The target is CcmA, the cytochrome c biogenesis heme-transporting ATPase of a Methylococcaceae bacterium, or possibly one domain of it. The site combines its N-terminal segment with a nearby strand, loops and a helical stretch. The binder is a nanobody.

Target sequence: MNTPLFFEARQLACIRDDRVLFSGLDFEVNGGQVLLIEGPNGSGKTSLLRILTGLRNPDDGELFWCGSAVSELEAAFYQDVAYVGHMNGMKDDLSVEENLKFAQALAIAALGIDDSLRKVGLDGYQTTSIRFLSAGQRRRLALARLLCTRKHLWILDEPFTSLDKASIKMFENYIEDHVAEGGIVIMTSHHDTGLPSKIVKKIELQS

Starting nanobody: EVQLVESGGGLVQAGGSLRLSCVASGIDISRNLMAWYRQPPGNERDWVATILLKSTSYADSVKGRFTVSRDNAKNTLYLQMNSLEPEDTATYYCWDVRTRIWGQGTLVTVSS

The two are predicted to dock like this:
């Protein structure tokens, strides 16, 4: 192994309303890789991502970050995780730049706020309240958080929803840059990605 | 101010051993993902070893020969290097993965 970062799930299980969404789930992903989680709607993809981010406890199994149990690491692990979900927990009554400033205050700053907004096509929206953004603009703002914070593990739930093809290509390039620097991406997507196959690892959830 | 200071490098014969130290100040390394890297002359930096809590990981080229450890009371990271080979010649750096802070490095030269 020639990379310092790796994430591992062992024997994960998730039960929802008396139904087993998945069980005995094993996977690992290393720095330089994108893990693509595939499966039909209802197979537990979002529930899996919530388990990985600590928003939901698994019904069984364990998570490891660089060989250490996430349950022992706690904040030391979660401080290094960026999550972009269906609803990103943005404060609707705050401005675009205020949301990014709060994200940077809780992290090690990377790209500046203005540069991050330019990269996602939101230049000029710094003082706009979140409540006035379209669904696509909100998605772009959520992705700008990835660029303005220095997190090694990106967990992305359908990150390209509401984006046009040009924007999707641009964010695929940002994902490639992240993993090229030794980072990890774990994501779901309903459409084929333009990511190089050499960096993509896939797992399939069953219904 | 966060600083990482490496020491313990030097000239050693092939087959020999060295112990490198990295003293940290301004950060508490006890729960941080800490790594050793090395930069051979004229080359890019290569990952060597990582420690997080009790867990350690090693590059294939050094596995079985190098051991990373730390002393939390001294806020110090160690790299024990055994069975040294000329290919291990490099400047060795300590790195805090989260903050991305590097030390100044300590030179190890392995002669045959």
């Amino acid at each position: 192994m020639n990379t310092p970062l790796f994430f591992e799930a062992r024997q994960l299980a998730c039960i929802r309303d008396d139904r087993v969404l998945f069980s005995g789930l094993d996977f690992e992903v290393n720095g330089g890789q994108v893990l693509l989680i595939e499966g039909p709607n209802g197979s537990g993809k979002t529930s899996l991502l919530r388990i990985l981010t600590g928003l939901r406890n698994p019904d069984d199994g364990e998570l490891f970050w660089c060989g250490s149990a996430v349950s022992e690491l706690e904040a030391a692990f979660y401080q290094d995780v960026a999550y972009v979900g269906h609803m990103n927990g943005m404060k609707d009554d705050l401005s675009v730049e205020e949301n990014l400033k709060f994200a940077q205050a809780l992290a090690i700053a990377a790209l500046g706020i203005d540069d991050s907004l330019r990269k996602v096509g939101l230049d000029g929206y710094q003082t706009t309240s979140i409540r006035f953004l379209s669904a696509g603009q909100r998605r772009r703002l959520a992705l700008a958080r990835l660029l303005c914070t220095r997190k090694h593990l990106w967990i992305l739930d359908e990150p390209f929803t509401s984006l046009d093809k040009a924007s999707i290509k641009m964010f695929e390039n940002y994902i490639e840059d992240h993993v090229a620097e030794g980072g990890i991406v774990i994501m779901t997507s309903h459409h084929d990605t333009g990511l190089p196959s050499k960096i993509v690892k896939k797992i399939e959830l069953q219904s | 101010e966060v600083q990482l200071v490496e020491s313990g490098g030097g000239l050693v014969q092939a087959g020999g051993s060295l112990r490198l130290s990295c003293v940290a100040s301004g950060i508490d390394i006890s729960r941080n993902l800490m790594a050793w890297y090395r930069q051979p002359p004229g080359n890019e930096r290569d990952w060597v070893a990582t420690i997080l809590l009790k867990s350690t990981s090693y590059a294939d080229s050094v596995k079985g020969r190098f051991t990373v450890s730390r002393d939390n009371a001294k806020n110090t990271l160690y790299l024990q290097m055994n069975s040294l080979e000329p290919e291990d010649t490099a400047t060795y750096y300590c790195w805090d993965v989260r903050t991305r802070i590097w030390g100044q490095g300590t030179l190890v030269t392995v002669s045959s």

Residues are numbered sequentially along each chain, not by an antibody scheme. All structures and outcomes here are computer predictions, with no laboratory measurement behind them. Each design mutates the template, the best nanobody so far, and is compared with it.

## Design 1: Leu53Ile

The nanobody's Leu53, in CDR2, rests against the target's helical Glu72 and Leu73. Can its isomer do the same job?

Result: Predicted binding is reduced. Ile53 keeps the Leu73 contact but loses Glu72, probably because branching nearer the backbone changes its reach. Leucine stays.

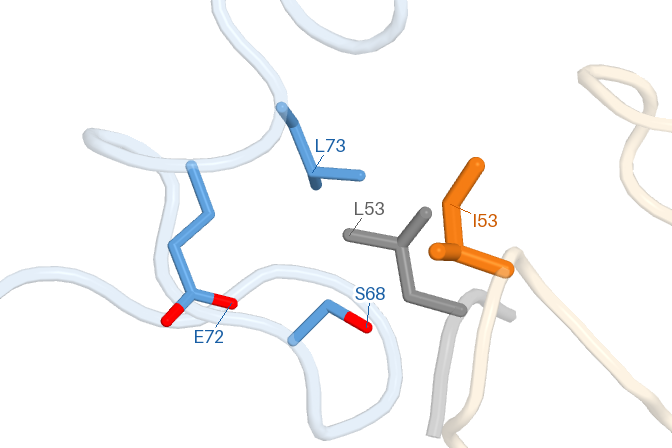
Leu53Ile beside target Ser68, Glu72 and Leu73, with the old side chain gray, the new one orange and target residues blue. The close-ups each come from a single predicted structure, whose polar contacts are dashed; some don't hold up in repeat predictions, and the text doesn't count them.

## Design 2: Ala59Lys

Ala59 in CDR2 only grazes the target's Met1 and Asn2. What does a long, positive side chain do here?

Result: Predicted binding is essentially unchanged. Lys59 merely brushes Met1, which suggests a peripheral position. The template keeps alanine.

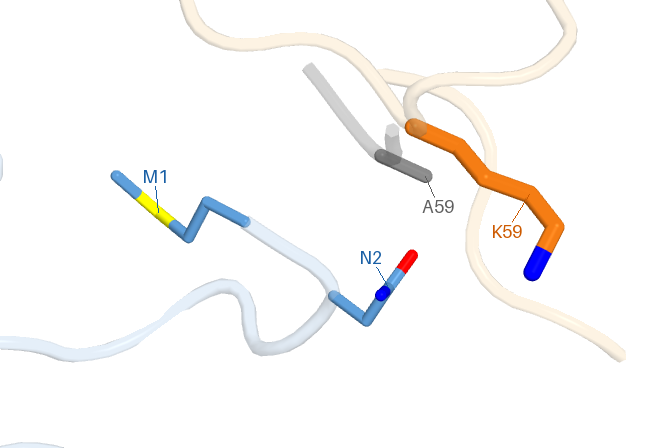
Ala59Lys near target Met1 and Asn2.

## Design 3: Thr99Ser

Thr99 in CDR3 leans on the target's Ile108. Does its methyl group matter?

Result: The design ranks about level and is not adopted. Ser99 makes only glancing contact with Ile108 and Arg150, so the original packing seems to contribute little.

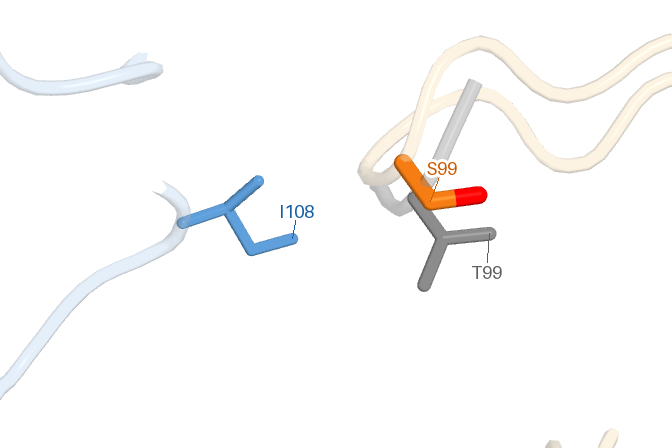
Thr99Ser next to target Ile108.

## Design 4: Leu52Lys

Leu52 in CDR2 nestles against the target's Trp65, Ser68 and Leu73, and its backbone hydrogen-bonds to Ser68. How does lysine fare there?

Result: It comes out far behind in the prediction, with no reliable binding arrangement. Placing a charge against this largely hydrophobic patch is probably costly. Leu52 remains.

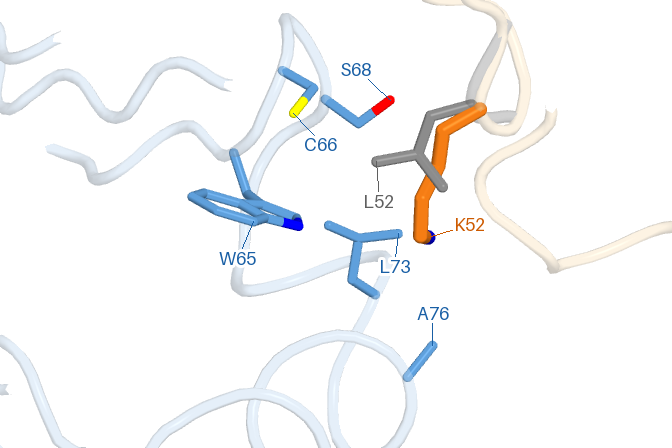
Leu52Lys laid onto the earlier design's pose, with target Trp65, Cys66, Ser68, Leu73 and Ala76.

## Design 5: Leu53Ile + Val97Phe

Leu53 contacts the target's Glu72 and Leu73, while Val97 in CDR3 scarcely reaches its Leu5 and His152. What happens when the isoleucine is paired with an aromatic ring at 97?

Result: The pair ranks lower and is set aside. Phe97 lies against Pro4, Leu5 and His152, but Ile53 again misses Glu72, and the nanobody's Thr99 leaves Ile108. Since Leu53Ile ranks lower alone, it may account for the drop.

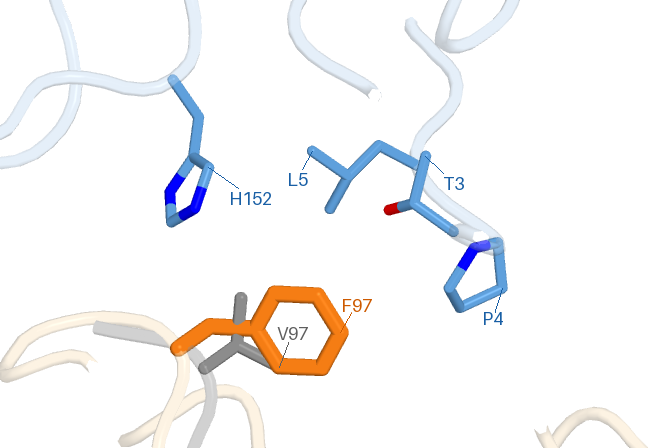
Val97Phe among target Thr3, Pro4, Leu5 and His152.

## Design 6: Leu33Thr

Leu33 in CDR1 sits against the target's Cys66. Will a smaller, more polar residue serve?

Result: Predicted binding is sharply reduced, and the nanobody cannot be placed with confidence. Threonine may be too short and polar to cover this cysteine, so the template keeps leucine.

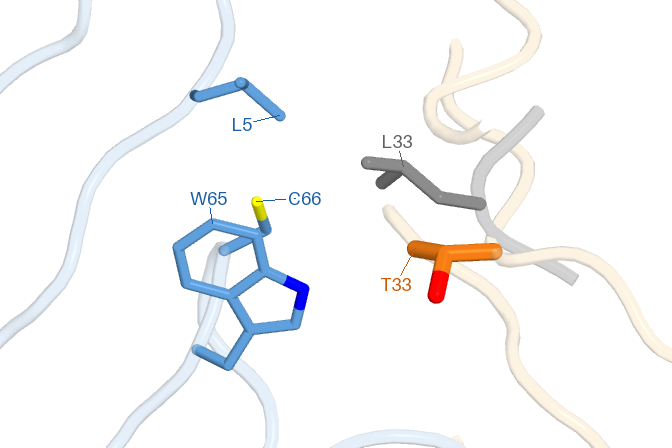
Leu33Thr with target Leu5, Trp65 and Cys66.

## Design 7: Thr50Ile

Thr50 in CDR2 touches the target's Pro4. What comes of making it fully hydrophobic?

Result: The modelled interaction is about as strong as before, and Thr50 stays. Ile50 also touches Pro4. The nanobody's Tyr37 and Trp102 gain contact with Met1, and Tyr37 hydrogen-bonds to the Asn2 backbone, while its Trp47 loses Asn2 and Thr3. These exchanges may cancel out.

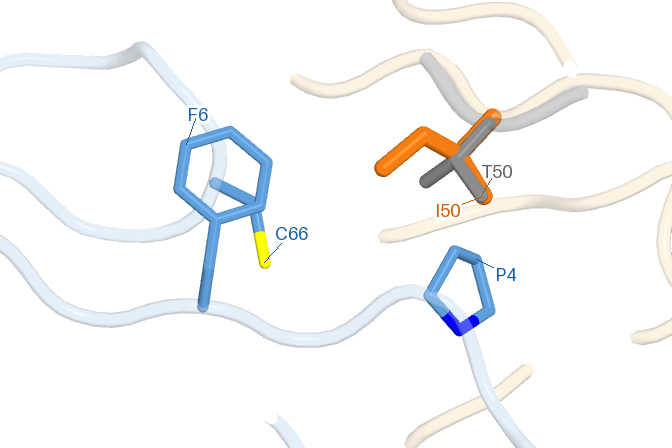
Thr50Ile near target Pro4, Phe6 and Cys66.

## Design 8: Val97Tyr

Val97 lies at the edge of contact with the target's Leu5 and His152. How does tyrosine compare?

Result: Predicted binding is improved, and this becomes the template. Tyr97 settles against Pro4, Leu5 and His152, its ring apparently filling space that valine leaves open. The nanobody's Arg100 also gains contact with His152, while its Arg98 leaves Ile108.

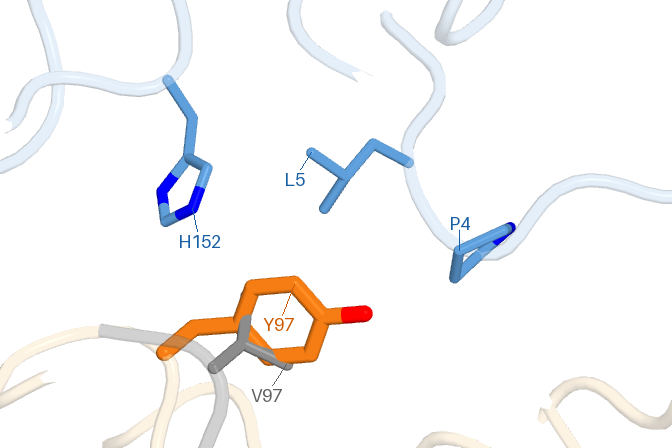
Val97Tyr with target Pro4, Leu5 and His152.

## Design 9: Leu52Pro + Arg100Ile

Leu52 covers the target's Trp65, Ser68 and Leu73, with a backbone hydrogen bond to Ser68. Arg100 in CDR3 hydrogen-bonds to the target's His152 and lies against both it and the similarly charged Arg150. What do proline and isoleucine make of these positions?

Result: The design ranks far lower, yields no dependable pose and is dropped. Proline lacks a backbone NH and could distort CDR2, but the effects of the two mutations cannot be separated.

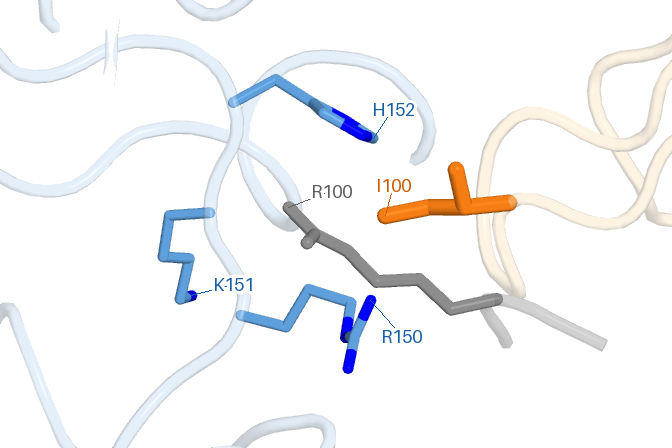
Arg100Ile beside target Arg150, Lys151 and His152.

## Design 10: Ser57Asn

Ser57 in CDR2 just skims the target's Phe6. Does a somewhat longer polar side chain change things?

Result: The modelled interaction gets stronger, and Asn57 joins Tyr97 in the template. It presses against Phe6 and hydrogen-bonds to the Cys66 backbone, so added reach is the likely benefit. The nanobody's Arg100 also gains a hydrogen bond to the Arg150 backbone.

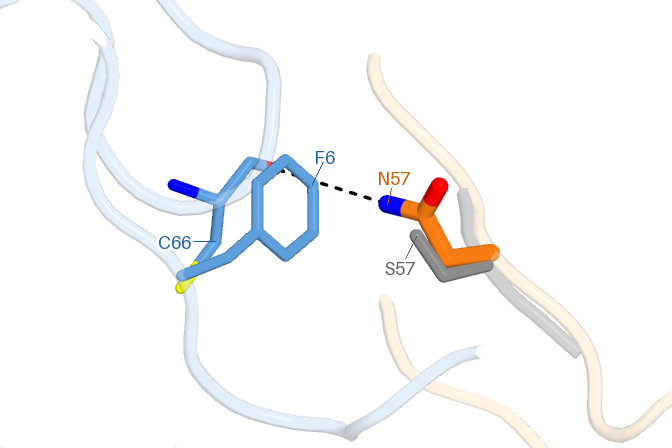
Ser57Asn with target Phe6 and Cys66.

## Design 11: Tyr97Phe

In the current template, Tyr97 rests on the target's Leu5 and His152. Is its hydroxyl needed?

Result: Predicted binding is about the same, so the template keeps tyrosine. Phe97 contacts Pro4, Leu5 and His152, and the nanobody's Asp60 gains packing and a backbone hydrogen bond with Asn2. The ring seems to be what counts.

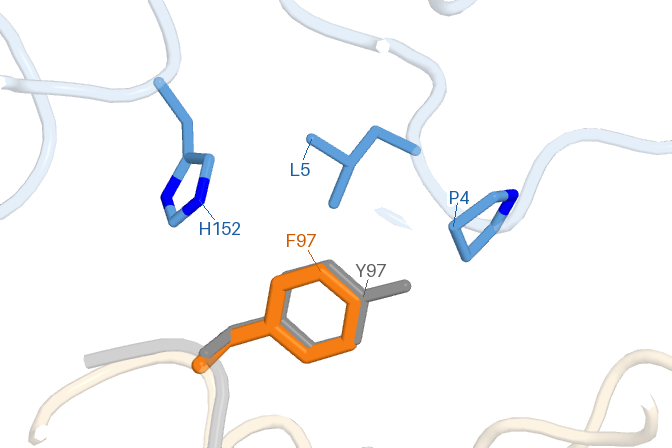
Tyr97Phe against target Pro4, Leu5 and His152.

## Design 12: Ser55Asn

Ser55 in CDR2 touches the target's Gly67 and hydrogen-bonds to its backbone and to Ser68. How does asparagine suit this loop?

Result: It comes out behind in the prediction, and serine stays. Asn55 still touches Gly67 and bonds to Ser68, but the bond to the Gly67 backbone is lost. A larger side chain may fit this close approach poorly, even though the nanobody's Arg98 picks up contact with Gln79.

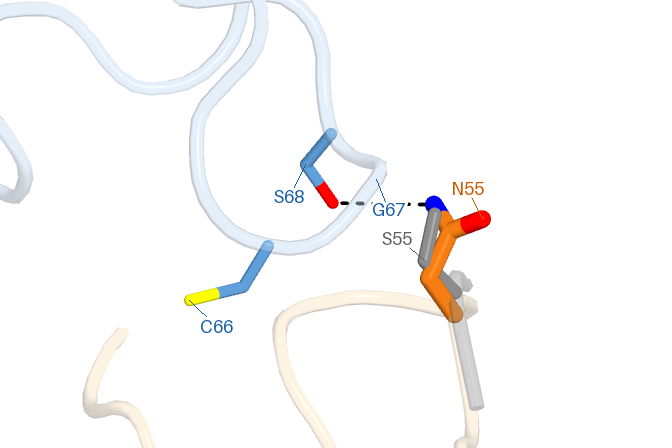
Ser55Asn beside target Cys66, Gly67 and Ser68.

## Design 13: Arg31Tyr + Tyr97His

Arg31 in CDR1 hydrogen-bonds to the target's backbone at Glu72 and Leu73, and Tyr97 packs with its Leu5 and His152. What follows from changing both?

Result: Predicted binding is greatly reduced, and neither mutation is kept. Tyr31 touches Ala76 but lacks arginine's backbone bonds. His97 retains the packing and hydrogen-bonds to Asp80 and His152. The nanobody's Tyr37 and Thr50 engage Thr3, while Thr50 loses Pro4 and Asn57 loses Phe6 and Cys66. Either mutation could drive this rearrangement.

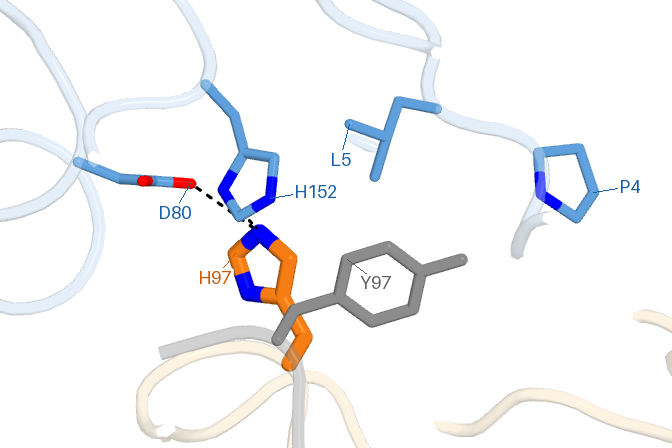
Tyr97His with target Pro4, Leu5, Asp80 and His152.

## Design 14: Tyr97Gln

Tyr97 presents a flat ring to the target's Leu5 and His152. Can a flexible amide take its place?

Result: The modelled interaction gets much weaker, so tyrosine remains. Gln97 hydrogen-bonds to Asp80 and touches His152, but gives up Leu5. The nanobody's Trp47 loses Thr3, its Thr50 loses Pro4, and its Asn57 loses the Cys66 bond. A polar link appears a poor substitute for ring packing.

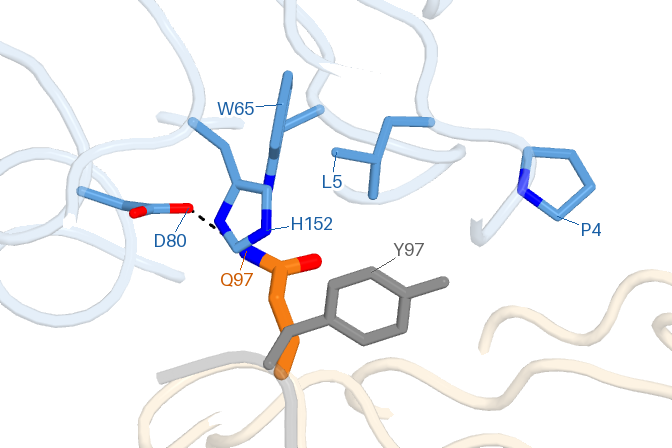
Tyr97Gln among target Pro4, Leu5, Trp65, Asp80 and His152.

## Design 15: Tyr97Met

Tyr97's contacts with the target's Leu5 and His152 are largely nonpolar. How does a hydrophobic chain without a ring perform?

Result: It ranks far lower and is discarded. Met97 touches Leu5, Trp65 and His152, with a backbone hydrogen bond to His152. The nanobody's Arg98 gains Gln79, while its Arg100 loses the bond to the Arg150 backbone. These contacts hardly explain so large a drop, though the ring's rigid shape may matter.

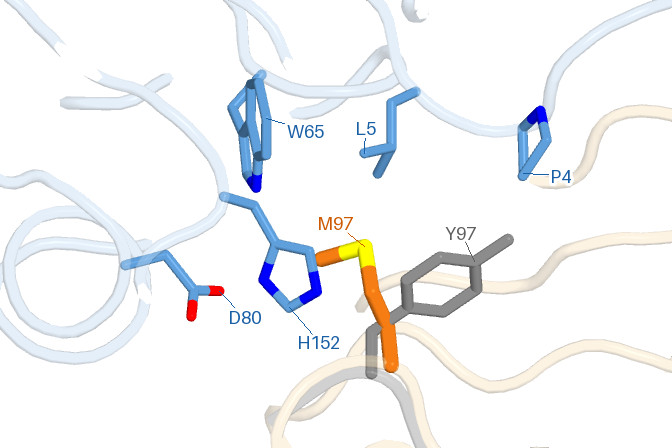
Tyr97Met among target Pro4, Leu5, Trp65, Asp80 and His152.

## Design 16: Ala59Pro + Arg100Trp

Ala59 now has no consistent contact with the target. Arg100 packs against and hydrogen-bonds to the target's His152 and Arg150 (the latter at its backbone), bringing two positive charges close. What do proline and tryptophan do together?

Result: The pair comes out ahead in the prediction, and both enter the template. Pro59 lightly brushes Met1. Trp100 lies against Arg150 and His152 without the former hydrogen bonds. Replacing charge repulsion with a broad aromatic face could help, as could stiffening the backbone at 59, but neither mutation is tested alone.

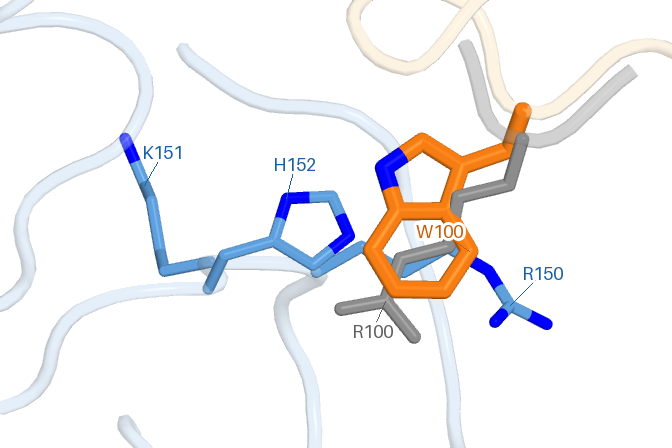
Arg100Trp beside target Arg150, Lys151 and His152.

## Design 17: Leu33Arg + Leu53Tyr

Leu33 covers the target's Cys66, and Leu53 meets its Glu72 and Leu73. How do two larger side chains fit?

Result: Predicted binding is strongly reduced, with no trustworthy pose, and the template stands. A charge beside Cys66 or extra bulk against the helix could each be responsible.

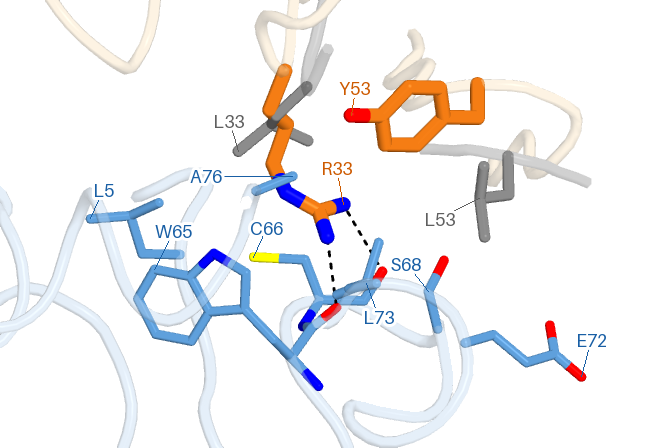
Leu33Arg + Leu53Tyr with target Leu5, Trp65, Cys66, Ser68, Glu72, Leu73 and Ala76.

## What this target wants

The best nanobody is design 16, carrying Ser57Asn + Ala59Pro + Val97Tyr + Arg100Trp. It ranks far higher than the start, and its interface is predicted with confidence.

Final sequence: EVQLVESGGGLVQAGGSLRLSCVASGIDISRNLMAWYRQPPGNERDWVATILLKSTNYPDSVKGRFTVSRDNAKNTLYLQMNSLEPEDTATYYCWDYRTWIWGQGTLVTVSS

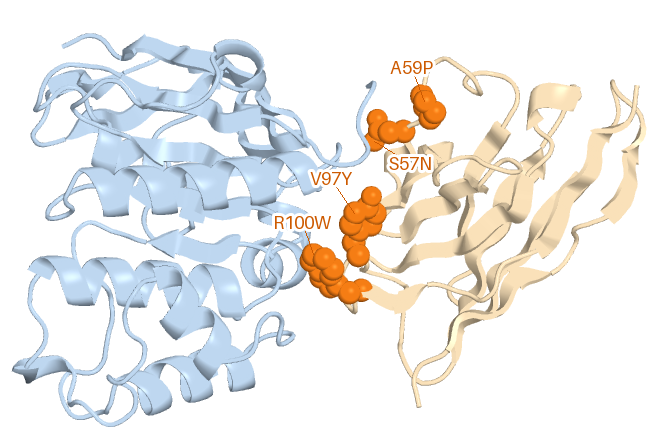
The final complex, with the target pale blue, the nanobody pale orange and side chains that differ from the start as orange spheres.

The predictions favor a hydrophobic center of three nanobody leucines: Leu33 on the target's Cys66, Leu52 on Trp65, Ser68 and Leu73, and Leu53 on Glu72 and Leu73. Every design altering one ranks lower, even with a change as mild as leucine to isoleucine.

At nanobody position 97, they favor tyrosine or phenylalanine against the target's Leu5 and His152. Asparagine suits 57, beside the target's Phe6, while the smaller serine suits 55, beside Gly67. Trp100, facing the target's Arg150 and His152, is favored together with Pro59.

Around these, the nanobody's Arg31 bonds to the helix backbone, its Arg98 bonds to Gln79, and its Trp47 and Thr50 hold the target's N-terminal segment, though their individual importance is unresolved. Positions 50, 59 and 99 tolerate the single mutations tried.

The predictions argue against charge at 52, a small polar residue at 33, and glutamine or methionine at 97, even when a replacement brings a new hydrogen bond.